# Side-chain changes in a minibinder against PTS sugar transporter subunit IIA

The target was subunit IIA of a phosphotransferase system (PTS) sugar transporter from Mycoplasmopsis, or possibly one domain of it. Its binding site lay mostly on helices and loops and combined nonpolar, polar and charged side chains.

Target sequence: MKFEIKNLINENSIFLNVQGQSHDEVLENICIMLEKNNFIENAQKFFNALIYRENIMSTALNDQIAVPHGISSTVLKPFVALVRLENEIDWNAKDNKPVKLLFVIGTSKTDRDHQIDILQMISLLSLDEQLIEFFLKTNDTEKIKNMIDEKDLYIY

Starting binder, 72 residues with two helices at the interface: MSPEERRRAENRRLARRIEAVMEFFRVHFRVESAAIRAAIGGEAAERAVARLRRDTEEILELFRGQLKLVSQ

Computed backbone of the complex, before any changes:
Amino acid sequence: MKFEIKNLINENSIFLNVQGQSHDEVLENICIMLEKNNFIENAQKFFNALIYRENIMSTALNDQIAVPHGISSTVLKPFVALVRLENEIDWNAKDNKPVKLLFVIGTSKTDRDHQIDILQMISLLSLDEQLIEFFLKTNDTEKIKNMIDEKDLYIY
Amino acid sequence: MSPEERRRAENRRLARRIEAVMEFFRVHFRVESAAIRAAIGGEAAERAVARLRRDTEEILELFRGQLKLVSQ
């Protein structure tokens, strides 16, 4: 199956001013938004999956970026949510910097084999510092979606 | 900061991110292989874990190449 980033990140999975004063509060709020937009059926179940993974080792990639991810039966189809936080939040990053940009990744148990492919794609995208800077500064979800669509990034 | 100093700082930042990415994939392999063994068991689980190991090693090799590039 071919995964293209333009099919994983859509305007309804781009959240630009996500509130929260702590790691867990932010993730809870994101899960509520994902449930509202029908990416998941149960916010609490997905939150538990994200926290389970975070507790093994922080998903921070340094330089204000983290990739929270989880496998759960509540995930309707594989998704990536691009999330910019209103506040910088401690994520236990090795560089001791707080995070402001998250790529939240969900896969169902039947699609779990694809999680590694999605993580690879997002990890490659994270190396494009100009693109990351654009995500951190732009206040228009349509412009962000258009920039993502211009990337020809896929995993078979 | 001079242009050369800026470039070296950018390369160090990218190297740290690449190393963090590689650690993500090592952790992903540990977590997922344990889940596969718990859910399936037996020879089928070991075949699935072997496939995941190959995929993980290919990804790690890709990012080792990226790390080499930013270290030049």

All structures and effects on binding were computed rather than measured, and may be mistaken. Each step was compared with the parent sequence, the best design up to that point. Target residues are labelled as such; all others belong to the binder.

## Step 1

Tyrosine in place of Arg13, with methionine in place of Glu23, ranked worse. Position 13 exchanged its salt bridge to target Glu129 for packing and a hydrogen bond with target Asp63, which lost its own bridge to binder Arg17. Met23 found no lasting partner. The two lost charge pairs may have outweighed the new contacts.

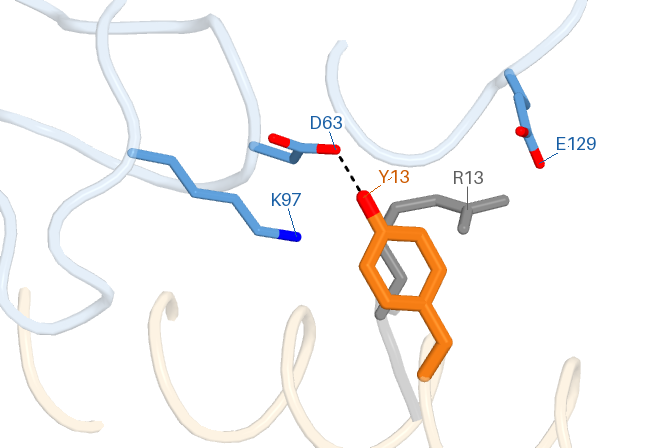
Tyrosine (orange) replaces Arg13 (gray) near target Asp63, Lys97 and Glu129 (blue). In every panel, a dashed line is a polar contact in that particular model; a bond that most other predictions lack is treated as absent in the text.

## Step 2

Tyrosine in place of Arg13, now with valine in place of His28, ranked far worse. Tyr13 behaved as before. His28 had hydrogen-bonded to target Gln115 and rested against target Ile116 and Leu119. The shorter valine kept none of these contacts, which probably added to the penalty.

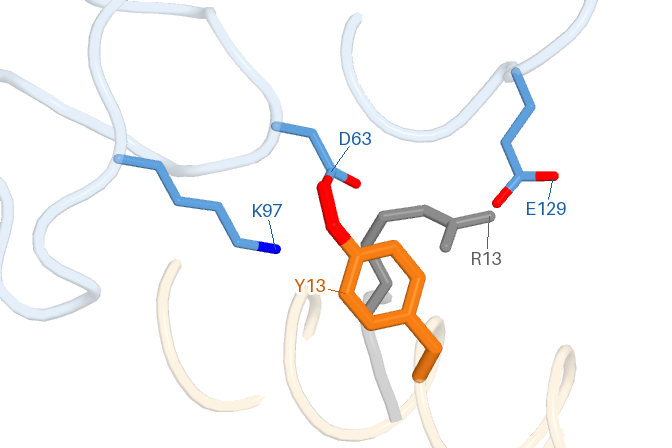
Tyrosine replaces Arg13, with target Asp63, Lys97 and Glu129 drawn.

## Step 3

Glutamine in place of Phe25 and serine in place of Ile59 were predicted to be strongly deleterious. Both original residues had covered target Ile116 and Gln120, and Phe25 also reached target Leu119. Their smaller, polar replacements only grazed this helix, suggesting that it needed nonpolar bulk.

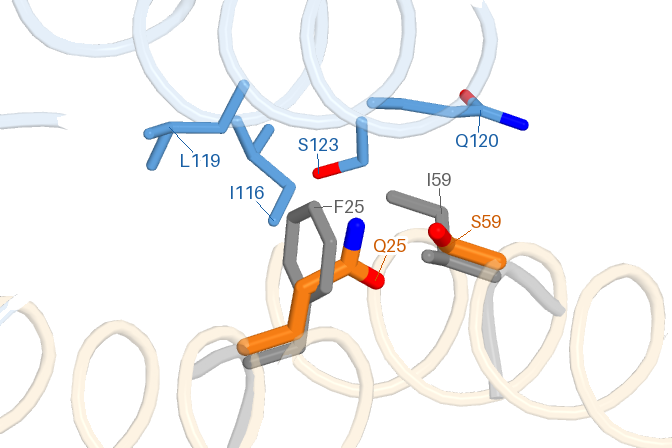
Glutamine replaces Phe25 and serine replaces Ile59 beside target Ile116, Leu119, Gln120 and Ser123.

## Step 4

With tyrosine in place of Arg16 and glutamine in place of Ile59, predicted affinity decreased. Position 16 stayed peripheral, and Gln59 still met target Ile116 and Gln120, although Val21 lost contact with target Leu61. An amide may have been poorly suited to this partly nonpolar patch.

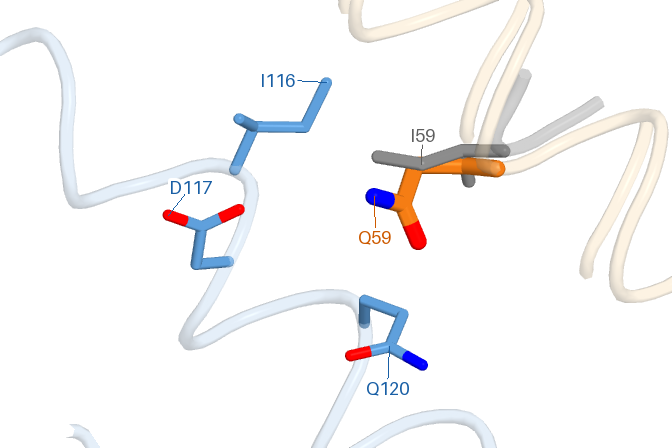
Glutamine replaces Ile59 near target Ile116, Asp117 and Gln120.

## Step 5

Tyrosine in place of Phe25, with serine in place of Ala35, ranked far lower. Tyr25 hydrogen-bonded to target Ser123 and the backbone of target Leu119 and Gln120, and Ser35 to target Arg112. However, the binder shifted, the ring left target Ile116, and Leu14 and Val21 lost packing. The added hydrogen bonds apparently could not repay the disturbed fit.

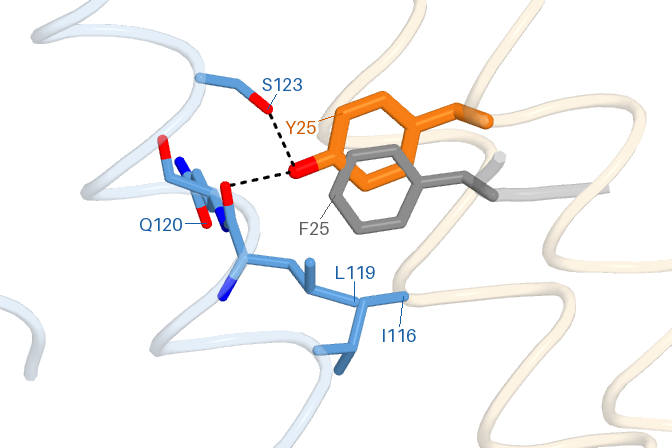
Tyrosine replaces Phe25 among target Ile116, Leu119, Gln120 and Ser123.

## Step 6

Glycine in place of Ile18 and glutamate in place of Val27 were computed to be highly unfavorable. Position 18 largely lost its hold on target Leu127, as did Leu14, while Glu27 stayed against target Met57. Lost packing, glycine's tendency to destabilize helices and a charge beside methionine could each have contributed.

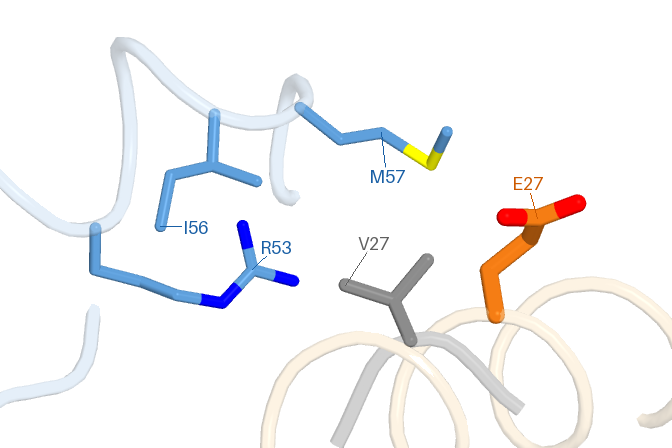
Glutamate replaces Val27 beside target Arg53, Ile56 and Met57.

## Step 7

Predicted affinity decreased sharply with glutamate in place of Ala20 and threonine in place of Glu23. Ala20 had rested on target Leu61, and Glu23 had brushed target Met57 and Lys94. The binder now sat differently, with neither new residue engaged, so the loss could not be assigned to either mutation.

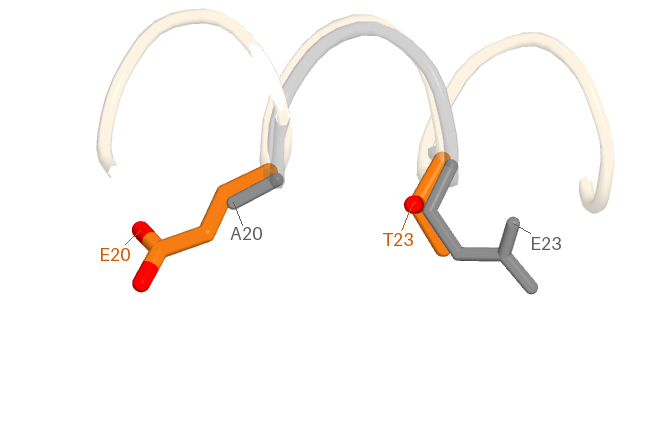
Glutamate replaces Ala20 and threonine replaces Glu23, with the parent superimposed on the new pose.

## Step 8

Aspartate in place of both Glu10 and Glu32 ranked lower. Position 10 withdrew from the like-charged target Glu129, and position 32 kept its salt bridge to target Arg112. These contacts did not explain the decline.

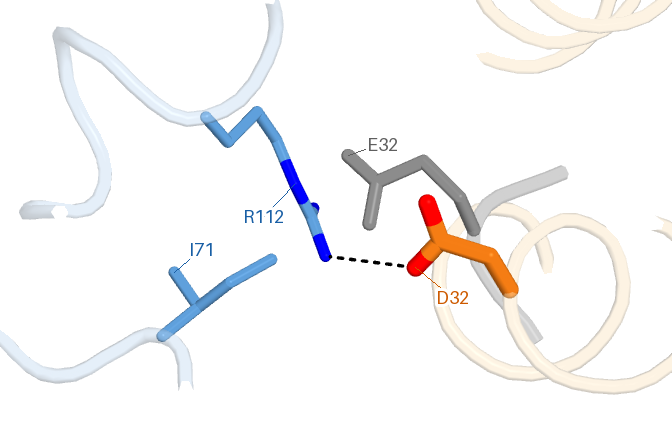
Aspartate replaces Glu32 near target Ile71 and Arg112.

## Step 9

Isoleucine in place of Leu14, with leucine in place of Ile59, ranked much worse. Position 14 moved from target Leu127 to target Glu129, giving up a nonpolar partner. Leu59 retained target Ile116 and Gln120. Since leucine and isoleucine are isomers, side-chain shape probably mattered at one or both sites.

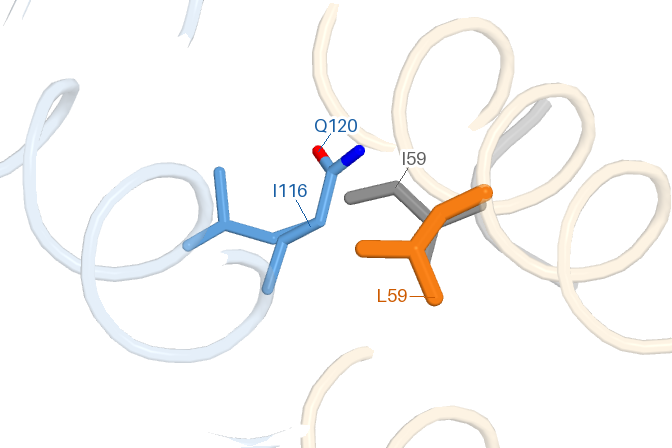
Leucine replaces Ile59 against target Ile116 and Gln120.

## Step 10

Isoleucine in place of Glu19, with valine in place of Ile59, ranked better, and both entered the parent sequence. Position 19 had no persistent target contact before or after. Val59 retained target Ile116 and Gln120, while Asp55 reached target Ile116 and Arg51 formed a salt bridge with target Asp113. The smaller valine may have let the second helix settle closer, though an indirect effect of Ile19 remained possible.

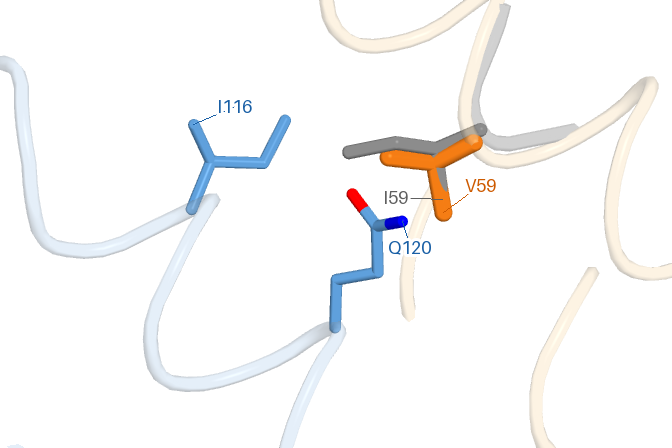
Valine replaces Ile59 against target Ile116 and Gln120.

## Step 11

Phenylalanine in place of both Leu14 and Arg16 was predicted to be deleterious. Phe14 met target Leu127 and Glu129, as leucine had, and Phe16 was unengaged. Arg17 lost contact with target Leu127 and Val21 with target Ser123, perhaps because the larger ring at position 14 displaced its neighbors.

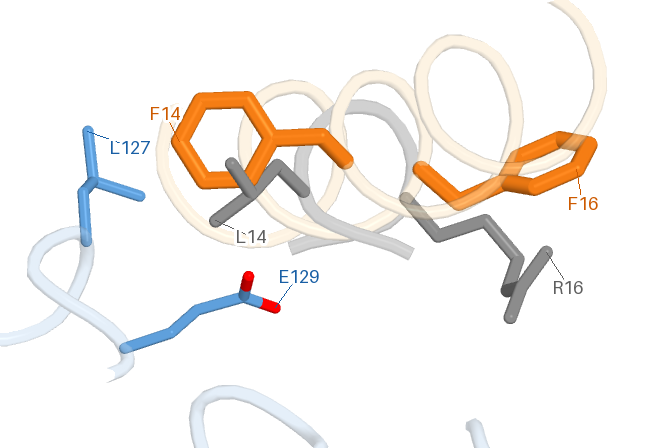
Phenylalanines replace Leu14 and Arg16, with target Leu127 and Glu129 drawn.

## Step 12

Methionine in place of Arg17 and glutamine in place of Leu52 were predicted to be roughly neutral, and were not retained. Met17 lay against target Asn62 and Leu127 but lacked arginine's salt bridge to target Asp63 and hydrogen bond to the target Ser126 backbone. Gln52 loosened contact with target Ile116. Methionine's packing may have offset these losses.

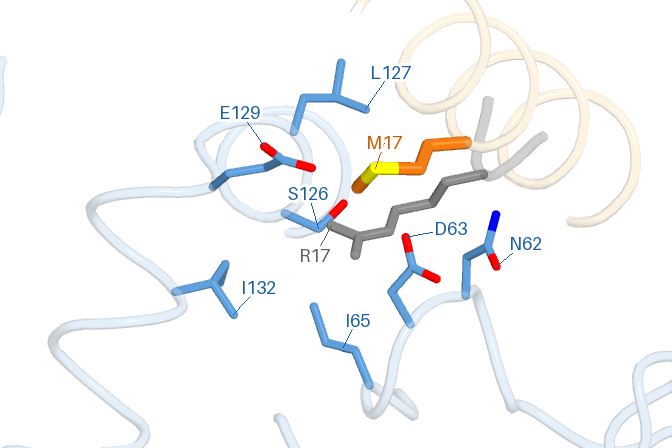
Methionine replaces Arg17 among target residues including Asn62, Asp63, Ser126 and Leu127.

## Step 13

Glutamate in place of Ala35, with isoleucine in place of Val59, ranked about the same, leaving the parent sequence unchanged. Ala35 had only skirted target Arg112, whereas Glu35 packed against and hydrogen-bonded to target Tyr52. Position 59 kept its partners. Either both effects were small or they cancelled.

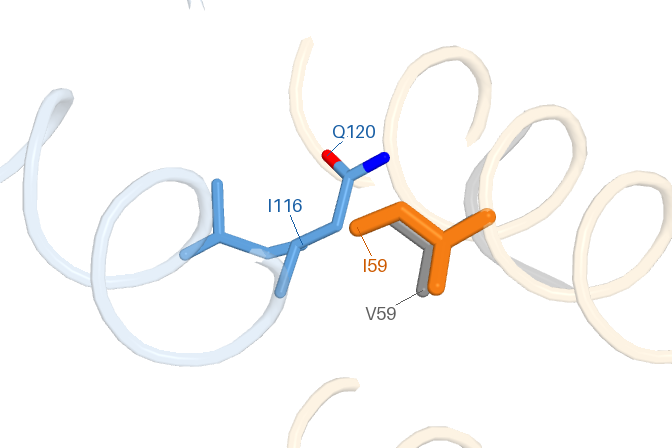
Isoleucine replaces Val59 beside target Ile116 and Gln120.

## Step 14

Isoleucine in place of Thr56 and tyrosine in place of Gln66 ranked far lower. Thr56 had lightly touched target Ile116, and Gln66 had rested on target Leu127. The variant could not be placed reliably on the target, so no structural explanation was available.

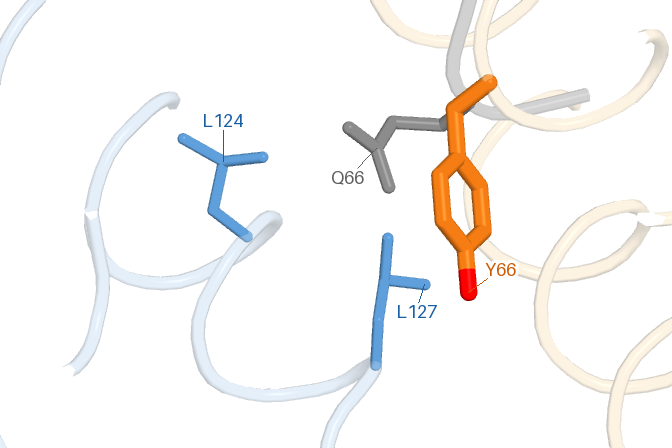
Tyrosine replaces Gln66 near target Leu124 and Leu127, with the variant superimposed on the parent's pose.

## Step 15

With leucine in place of Val21 and lysine in place of Arg51, predicted affinity increased, and both were carried forward. Leu21 kept target Leu61 and Ser123 and extended to target Leu127, while Lys51 gave up the salt bridge to target Asp113. Leucine's longer nonpolar reach was the likelier source of the gain.

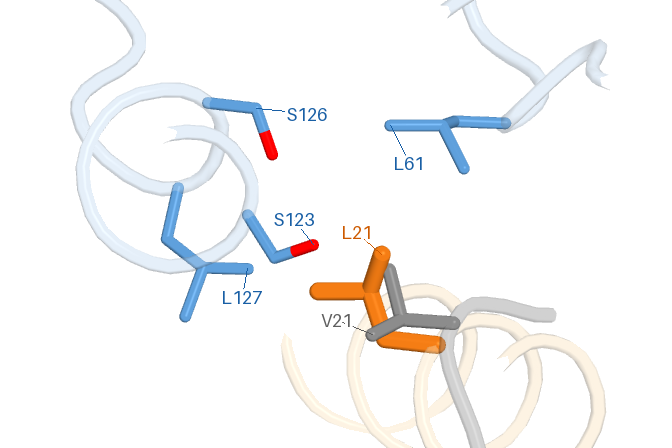
Leucine replaces Val21 among target Leu61, Ser123, Ser126 and Leu127.

## Step 16

Glutamate in place of Ala20 and methionine in place of Phe24 were computed to be favorable and joined the parent sequence. Glu20 kept target Leu61 and added a salt bridge to target Lys94. Met24 retained target Val67, His69 and Leu119 but released target Thr59 and Leu61, and His28 lost its hydrogen bond to target Gln115. The contrast with step 7 suggested that Glu20 depended on its neighbors; flexible methionine may have made room for it.

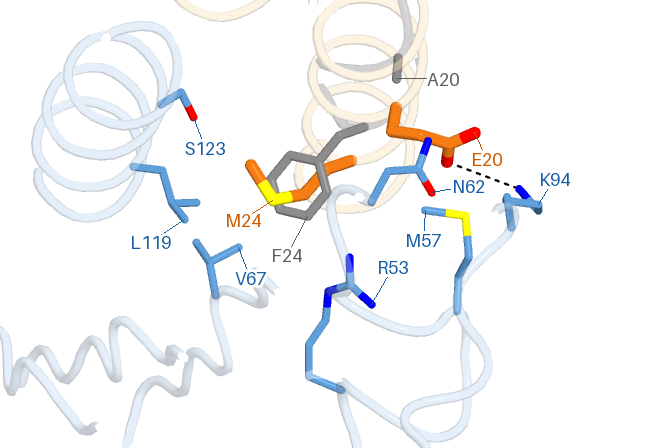
Methionine replaces Phe24 and glutamate replaces Ala20 near target residues including Val67, Lys94 and Leu119.

## Step 17

Asparagine in place of Arg13, with histidine in place of Leu62, ranked far worse. The neutral Asn13 lost the salt bridge to target Glu129, and His62 scarcely reached target Gln120 and Leu124, which leucine had covered. Either loss could have been responsible.

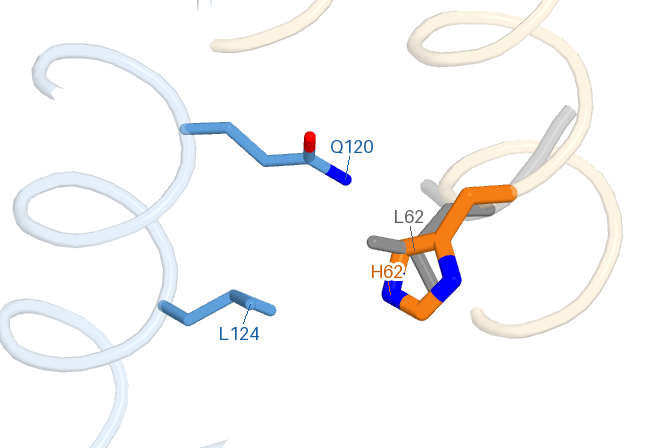
Histidine replaces Leu62 near target Gln120 and Leu124.

## Step 18

Valine in place of Leu52 and leucine in place of Val59 were predicted to be strongly deleterious. The shorter Val52 lost target Ile116. Leu59 kept its partners, but nearby Leu62 lost target Gln120 and Leu124. Together with step 9, this hinted that leucine fitted position 59 poorly, although it was never tested alone.

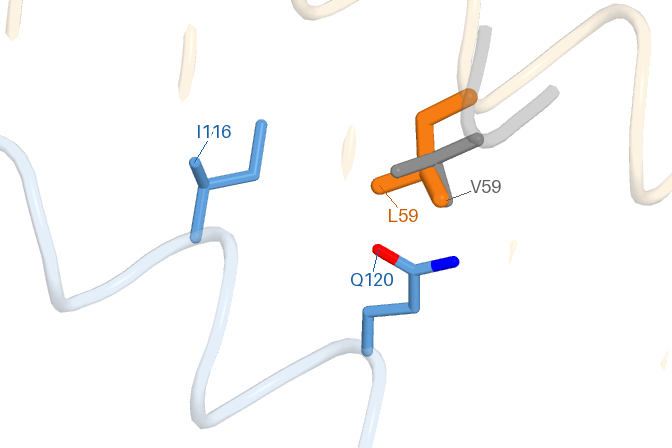
Leucine replaces Val59 beside target Ile116 and Gln120.

## The resulting design

The best design came from step 16 and ranked far better than the start. It carried Ile19, Glu20, Leu21, Met24, Lys51 and Val59.

Final sequence: MSPEERRRAENRRLARRIIELMEMFRVHFRVESAAIRAAIGGEAAERAVAKLRRDTEEVLELFRGQLKLVSQ

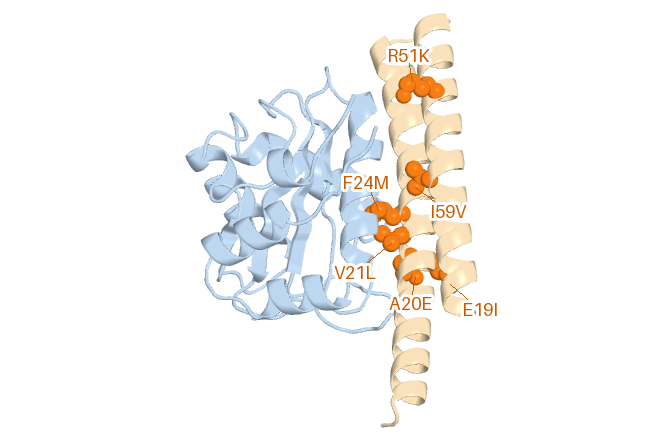
The final complex shows the target in pale blue, the binder in pale orange and the mutated side chains as orange spheres.

## What the predictions favored

Because mutations came in pairs, these preferences are inferences. The predictions favored a nonpolar face spanning both binder helices. Phe25, Leu52, Val59, Leu62 and Phe63 covered the target helix from Ile116 to Leu127, with Leu14 and Ile18 also meeting target Leu127. Leu21 and Met24 linked that helix to target Leu61 and Val67, and His28 rested on target Leu119. Position 59 fared best with a β-branched residue, valine or isoleucine.

Around this core, the favored design paired Arg13 with target Glu129, Glu20 with target Lys94 and Glu32 with target Arg112. The salt bridges from positions 17 and 51 appeared dispensable.

The predictions argued against polar replacements at positions 25, 59 and 62, shortening at 18 and 28, leucine at 59, reshaping Leu14 and removing the charge at 13. They favored preserving close nonpolar packing over trading it for extra hydrogen bonds.